A charged aspartate stands out amid the largely hydrophobic helical surface that forms the site on this target, an SCP2 sterol-binding domain-containing protein from a Candidatus Lokiarchaeota archaeon.

Target sequence: MDENLIKEVSKIMEGGMEGPEDILILNELFKQASSEIEDLKEELADINQFVGQMIISDKDFKWWVKMGDGVYDFNKGEAEDPSFTMSANWETMSGMMIGEIDGTSAYMSGDLQIEGDLQNTIAYGDYLGLVADILQEE

Starting minibinder, 64 residues: MKFFKERARYFFLFIAIIALLAIRRRGGEESEEEYRRAVEYTEERLEKRGDYEMLRLFRRLLYQ

Predicted complex (target, then binder):
Amino acid sequence: MDENLIKEVSKIMEGGMEGPEDILILNELFKQASSEIEDLKEELADINQFVGQMIISDKDFKWWVKMGDGVYDFNKGEAEDPSFTMSANWETMSGMMIGEIDGTSAYMSGDLQIEGDLQNTIAYGDYLGLVADILQEE
Amino acid sequence: MKFFKERARYFFLFIAIIALLAIRRRGGEESEEEYRRAVEYTEERLEKRGDYEMLRLFRRLLYQ
Repeated sequence: MDENLIKEVSKIMEGGMEGPEDILILNELFKQASSEIEDLKEELADINQFVGQMIISDKDFKWWVKMGDGVYDFNKGEAEDPSFTMSANWETMSGMMIGEIDGTSAYMSGDLQIEGDLQNTIAYGDYLGLVADILQEE
Repeated sequence: MKFFKERARYFFLFIAIIALLAIRRRGGEESEEEYRRAVEYTEERLEKRGDYEMLRLFRRLLYQ
């Protein structure tokens, strides 16, 4: 994994997101970890592949994540046939990603909207949790 | 990257709870089976990680 990328992600998580492009920085680290760490490669091989679409509703910014069949991939933009879609404004999305906003409250208020395959949504959250857990190990 | 672990644990929990709430809002017979599978999957993954504190919290939030 790229040392400069690790430092950039650490800065984002400590100081907060400055803009939507920081999301791509986070995902680049997740992609590198997914290709390099054997436990993560094994986990991805056991997941049936899906694509999730994320949308920042008050900015012109979307990104997708493809996960499973041994792959973690992402890019800015719109996916053709996403399995699920998550949508929130920038304040809500960035706050949830750094742990400052309660996602459950955001969902109940309508600030966070989720549609589509909710099992794949859970699998996505589970995998990100596993990535974070492994990246923390010495 | 100590900050990742705590945030990721709560992130997974939040995603799981939100997905369950969304399944409940759909209604119908398919949503009930979908809900059961989602609960079972979430518990299974938390047990596999050995995160029994988060498993207990998950169950507490579900069964209040």

The aspartate, Asp126, meets both the first and second helices of the binder. All structures and outcomes here are computed predictions, with no experimental check. Each candidate is built from and compared with the incumbent, the best design so far.

## Candidate 1

Binder Lys5, hydrogen-bonded through backbone to target Gln136, changes to Ser, and Phe12, against target Gly125 and Asp126, to Asn. The candidate performs about equally in silico, so the incumbent stays. Ser5 only grazes the target, and Asn12 meets target Gly129. New packing elsewhere, including binder Phe4 on target Phe30, may offset the losses.

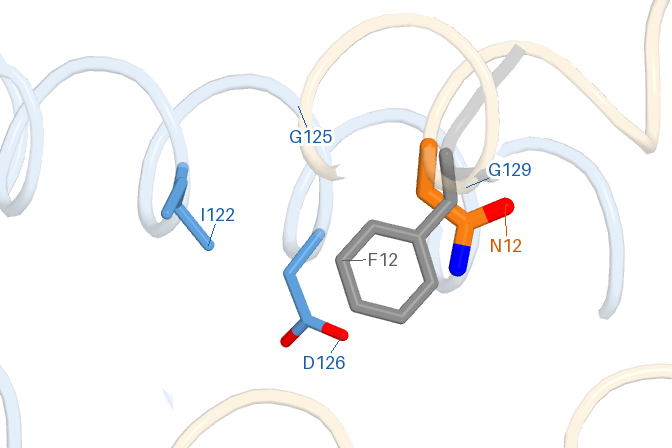
Binder Phe12 to Asn near target Gly125, Asp126 and Gly129, with the old side chain gray, the new one orange and target residues blue. Only one of the repeated predictions is pictured each time, with dashes for its possible hydrogen bonds; the text counts only contacts that most of the models share.

## Candidate 2

Binder Arg49, which forms a salt bridge and a backbone hydrogen bond with target Asp126, changes to Ser. Predicted binding is far worse, and the change is dropped. Ser49 cannot be placed reliably; it is probably too short to replace the arginine's contacts.

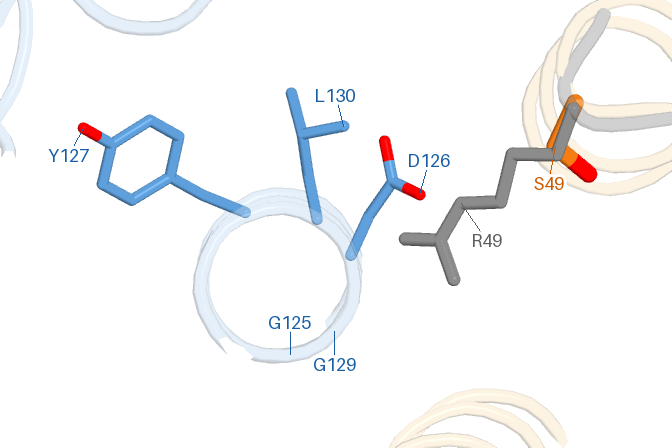
Binder Arg49 to Ser, with target Asp126, Gly129 and Leu130.

## Candidate 3

The change is Ile18 to Leu, where the binder nestles among target Gly103, Thr104, Tyr107 and Ile114. It underperforms in silico and is discarded. The new geometry is uncertain, but since the side chains are isomers, this pocket may be sensitive to branching.

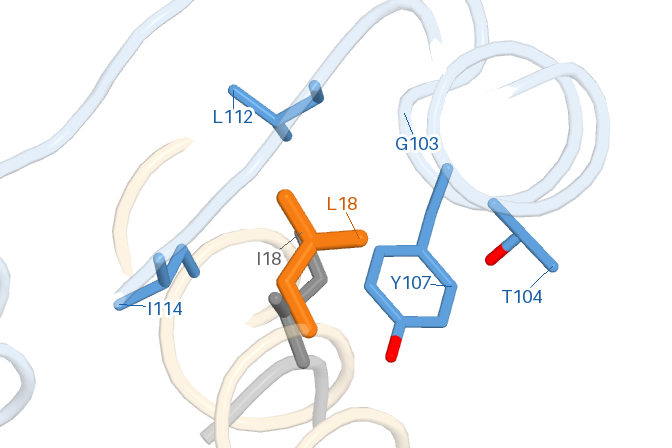
Binder Ile18 to Leu, with target Gly103, Tyr107 and Ile114.

## Candidate 4

Binder Lys5, resting against target Gln136, changes to Glu. This candidate is predicted to bind worse and is set aside. No dependable pose emerges. Since the serine variant holds level, an added negative charge near target Asp133 is a likelier cause than loss of the lysine.

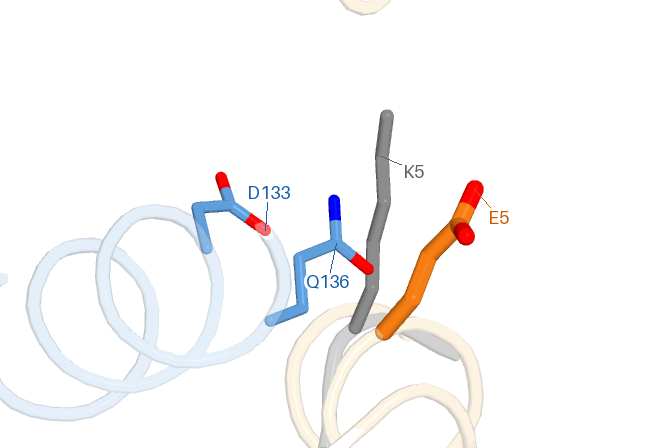
Binder Lys5 to Glu, with target Asp133 and Gln136.

## Candidate 5

Phe11 to Tyr adds a hydroxyl to a binder ring lying on target Gly125 and Leu128. The incumbent outperforms it in silico. The tyrosine's placement is unresolved, though burying a polar group on this nonpolar surface could be costly.

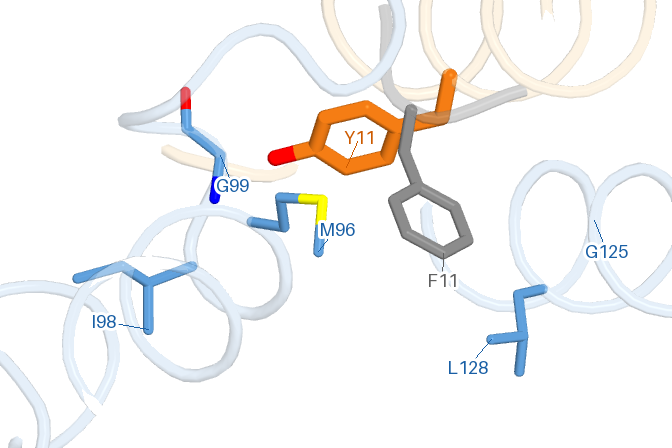
Binder Phe11 to Tyr, with target Met96, Gly125 and Leu128.

## Candidate 6

In the binder's second helix, Ala38, which just brushes target Gln119 and Ile122, changes to Gln. Modelled binding is worse, so alanine stays. Without a reliable position for the glutamine, the contacts offer no explanation.

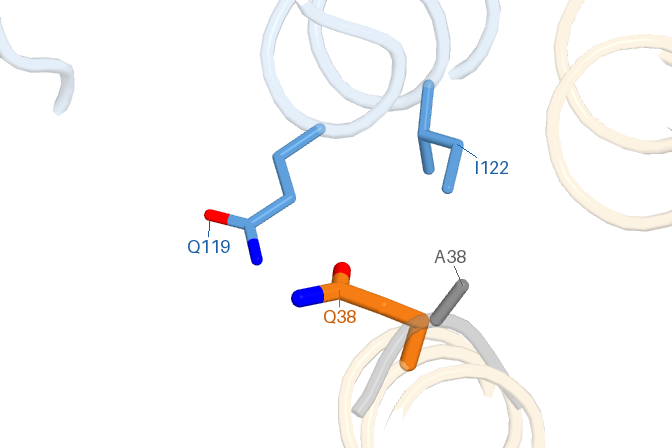
Binder Ala38 to Gln, with target Gln119 and Ile122.

## Candidate 7

Phe14 to His and Ala16 to Glu come together in the binder's first helix. Phe14 skims target Asp102, Gly103 and Thr104, and Ala16 skims target Ile122. The pair is predicted to bind far better and becomes the incumbent. His14 hydrogen-bonds to target Asp102, while Glu16 lies along target Ile122, Gly125 and Asp126, despite sharing the aspartate's charge. Fuller contact at both positions plausibly helps, but neither change can be credited alone.

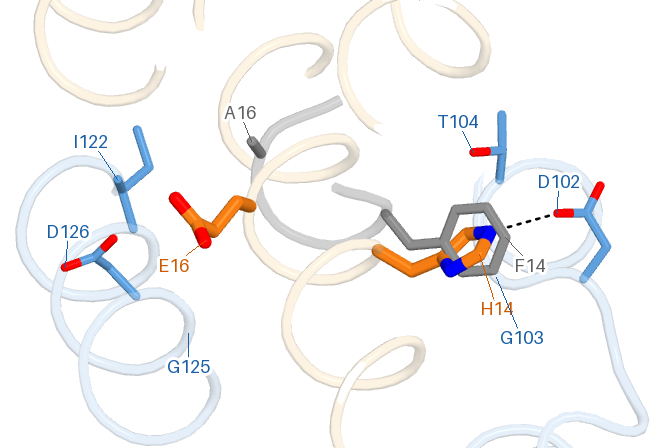
Binder Phe14 to His and Ala16 to Glu, with target Asp102, Ile122 and Asp126.

## Candidate 8

Binder Arg7, hydrogen-bonded to the backbone of target Met13 and Glu14, changes to Lys. Predicted binding is essentially unchanged, and arginine is retained. Lys7 keeps only the packing against target Ile98, suggesting that those hydrogen bonds contribute little.

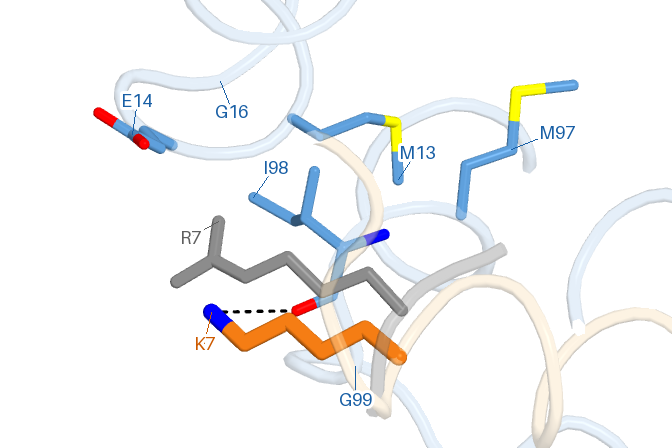
Binder Arg7 to Lys, with target Met13, Glu14 and Ile98.

## Candidate 9

Ile23 to Met alters a binder residue touching target Leu118. The result is a tie in silico, and the incumbent stands. Met23 also reaches target Ile122, but its flexibility may cancel the benefit of extra packing.

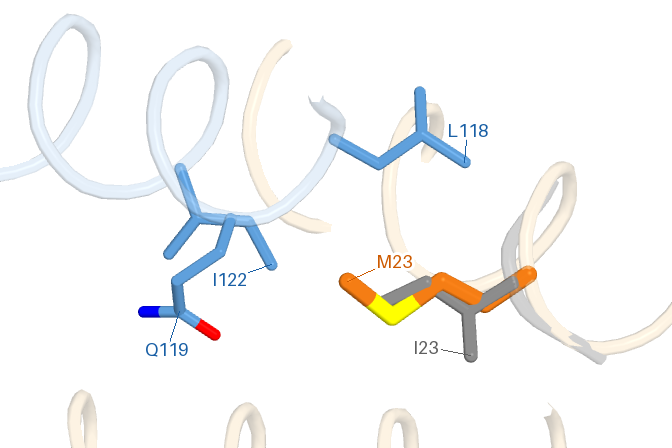
Binder Ile23 to Met, with target Leu118 and Ile122.

## Candidate 10

Binder Ala22, also against target Leu118, changes to Asp. The candidate underperforms by a wide margin in silico and is dropped. Asp22 hydrogen-bonds to target Tyr107, which probably fails to repay the cost of stripping water from a charge beside Leu118.

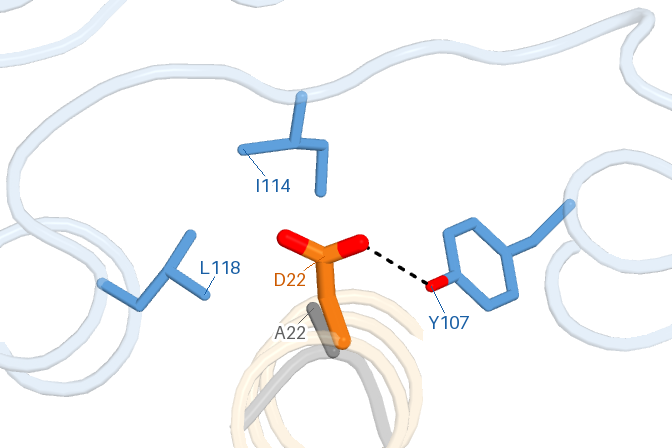
Binder Ala22 to Asp, with target Tyr107 and Leu118.

## Candidate 11

Binder Tyr10, a first-helix residue with no persistent target contact, changes to Lys. This design is predicted to bind better and takes over as incumbent. Lys10 makes no lasting contact either, so the interface does not explain the gain.

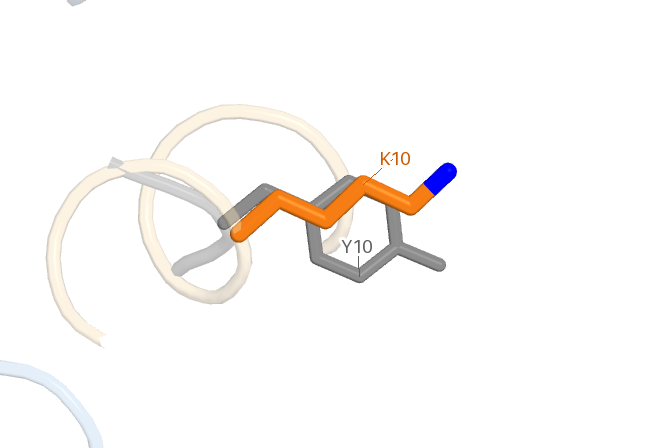
Binder Tyr10 to Lys, with no target residue near enough to draw.

## Candidate 12

Binder Arg49, now pairing with target Asp126 and touching Leu130, changes to Trp. Computed binding worsens, and the change is not kept. Trp49 covers target Asp39, Glu43 and Leu130, and binder Lys48 forms a salt bridge with target Glu43. These contacts may only partly replace the arginine's in this design.

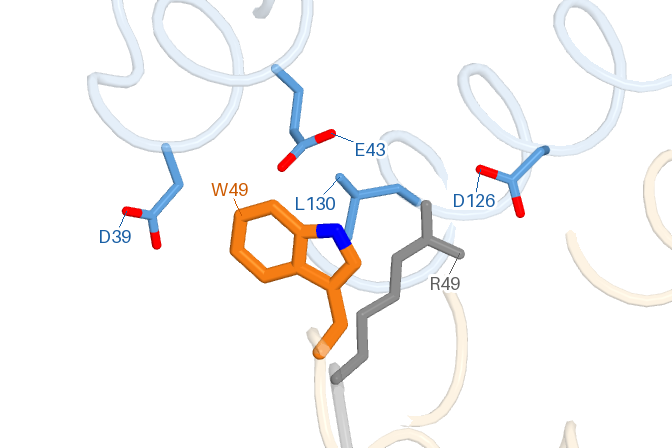
Binder Arg49 to Trp, with target Asp39, Glu43, Asp126 and Leu130.

## Candidate 13

Ala8 to Met lengthens a binder side chain that scarcely reaches target Met13 and Ala132. The candidate greatly outperforms the incumbent in silico and replaces it. Met8 settles against target Met97, and binder Met1 gains contact with target Val9 and Leu29. The longer side chain likely fills hydrophobic space that alanine leaves empty.

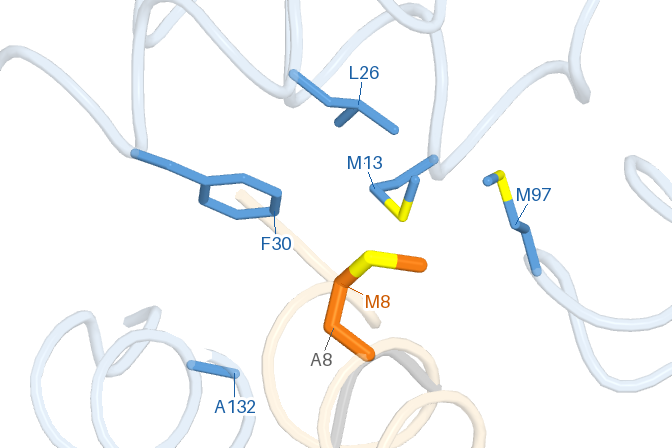
Binder Ala8 to Met, with target Met13, Met97 and Ala132.

## Candidate 14

Binder Ala38, marginally touching target Ile122, changes to Ser, and Arg49, paired with target Asp126, to Trp. Predicted binding stays about level, and neither is carried forward. Ser38 hydrogen-bonds to target Gln119, and Trp49 again covers target Asp39, Glu43 and Leu130. These gains may balance the lost Asp126 contacts.

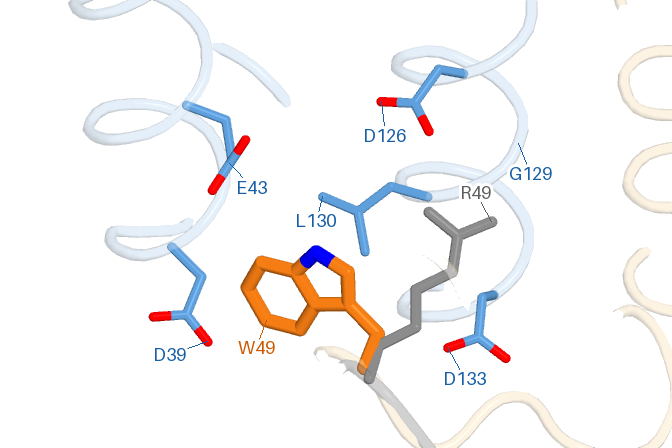
Binder Arg49 to Trp, with target Glu43, Asp126 and Leu130.

## Candidate 15

Phe3 to Leu, in the binder's opening loop against target Met13 and Glu14, accompanies Arg49 to Trp beside target Asp126. The combination is predicted to bind worse and is discarded. Leu3 keeps the same partners and Trp49 repeats its earlier packing, but binder Met1 and Lys2 lose contacts, which suggests a loosened N-terminus.

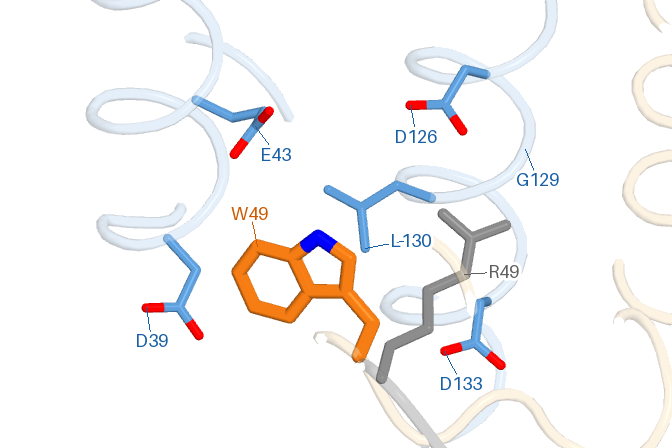
Binder Arg49 to Trp, with target Asp39, Glu43 and Leu130.

## Candidate 16

Binder Arg49, still on target Asp126 and Leu130, changes to Trp alone, now with Met8 present. It roughly matches the incumbent in silico and is not adopted. The tryptophan packing and the bridge from binder Lys48 to target Glu43 recur, apparently compensating here as serine could not. This points to Leu3 as the likely liability in candidate 15.

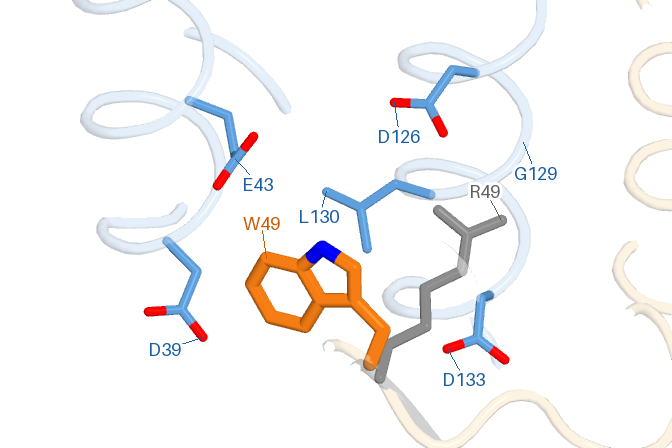
Binder Arg49 to Trp, with target Glu43, Asp126 and Asp133.

## Candidate 17

Binder Ile17, in glancing contact with target Thr104, changes to Gln. The design is predicted to bind far worse, so isoleucine remains. Gln17 hydrogen-bonds to Thr104, but binder His14 loses its bond to target Asp102, and binder Phe11 leaves target Met93. The new bond may come at the expense of the helix's overall fit.

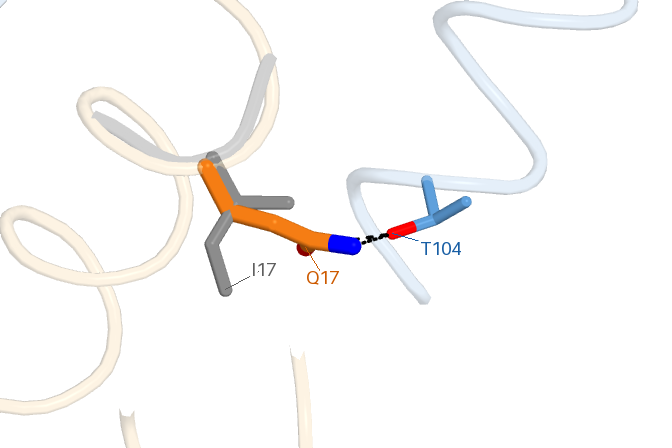
Binder Ile17 to Gln, with target Thr104.

## The resulting design

The best design is candidate 13, which carries Ala8 to Met, Tyr10 to Lys, Phe14 to His and Ala16 to Glu. It is predicted to bind far better than the start, with a confidently modelled interface.

Final sequence: MKFFKERMRKFFLHIEIIALLAIRRRGGEESEEEYRRAVEYTEERLEKRGDYEMLRLFRRLLYQ

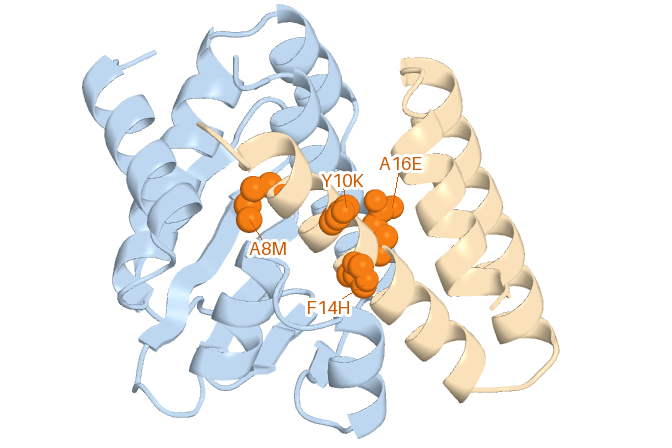
The final complex, with the target pale blue, the binder pale orange and side chains that differ from the start as orange spheres.

The predictions favor a binder whose first helix presents a hydrophobic face, including Phe4, Phe11, Ile15 and Ile18, with methionine at position 8 reaching target Met97 and alanine at 22 against target Leu118. Alongside it, they favor His14 and Glu16 as a pair, meeting target Asp102 and the surface around Ile122, and Lys10 for reasons unknown. In the second helix, binder Arg45 and Arg49 pair with target Asp126. Position 49 appears to need a large side chain, with tryptophan at best matching arginine.

The predictions disfavor acids at binder positions 5 and 22, tyrosine at 11, glutamine at 17 or 38, and leucine at 18 and probably 3. A new hydrogen bond does not by itself justify replacing a nonpolar side chain, as positions 17 and 22 illustrate.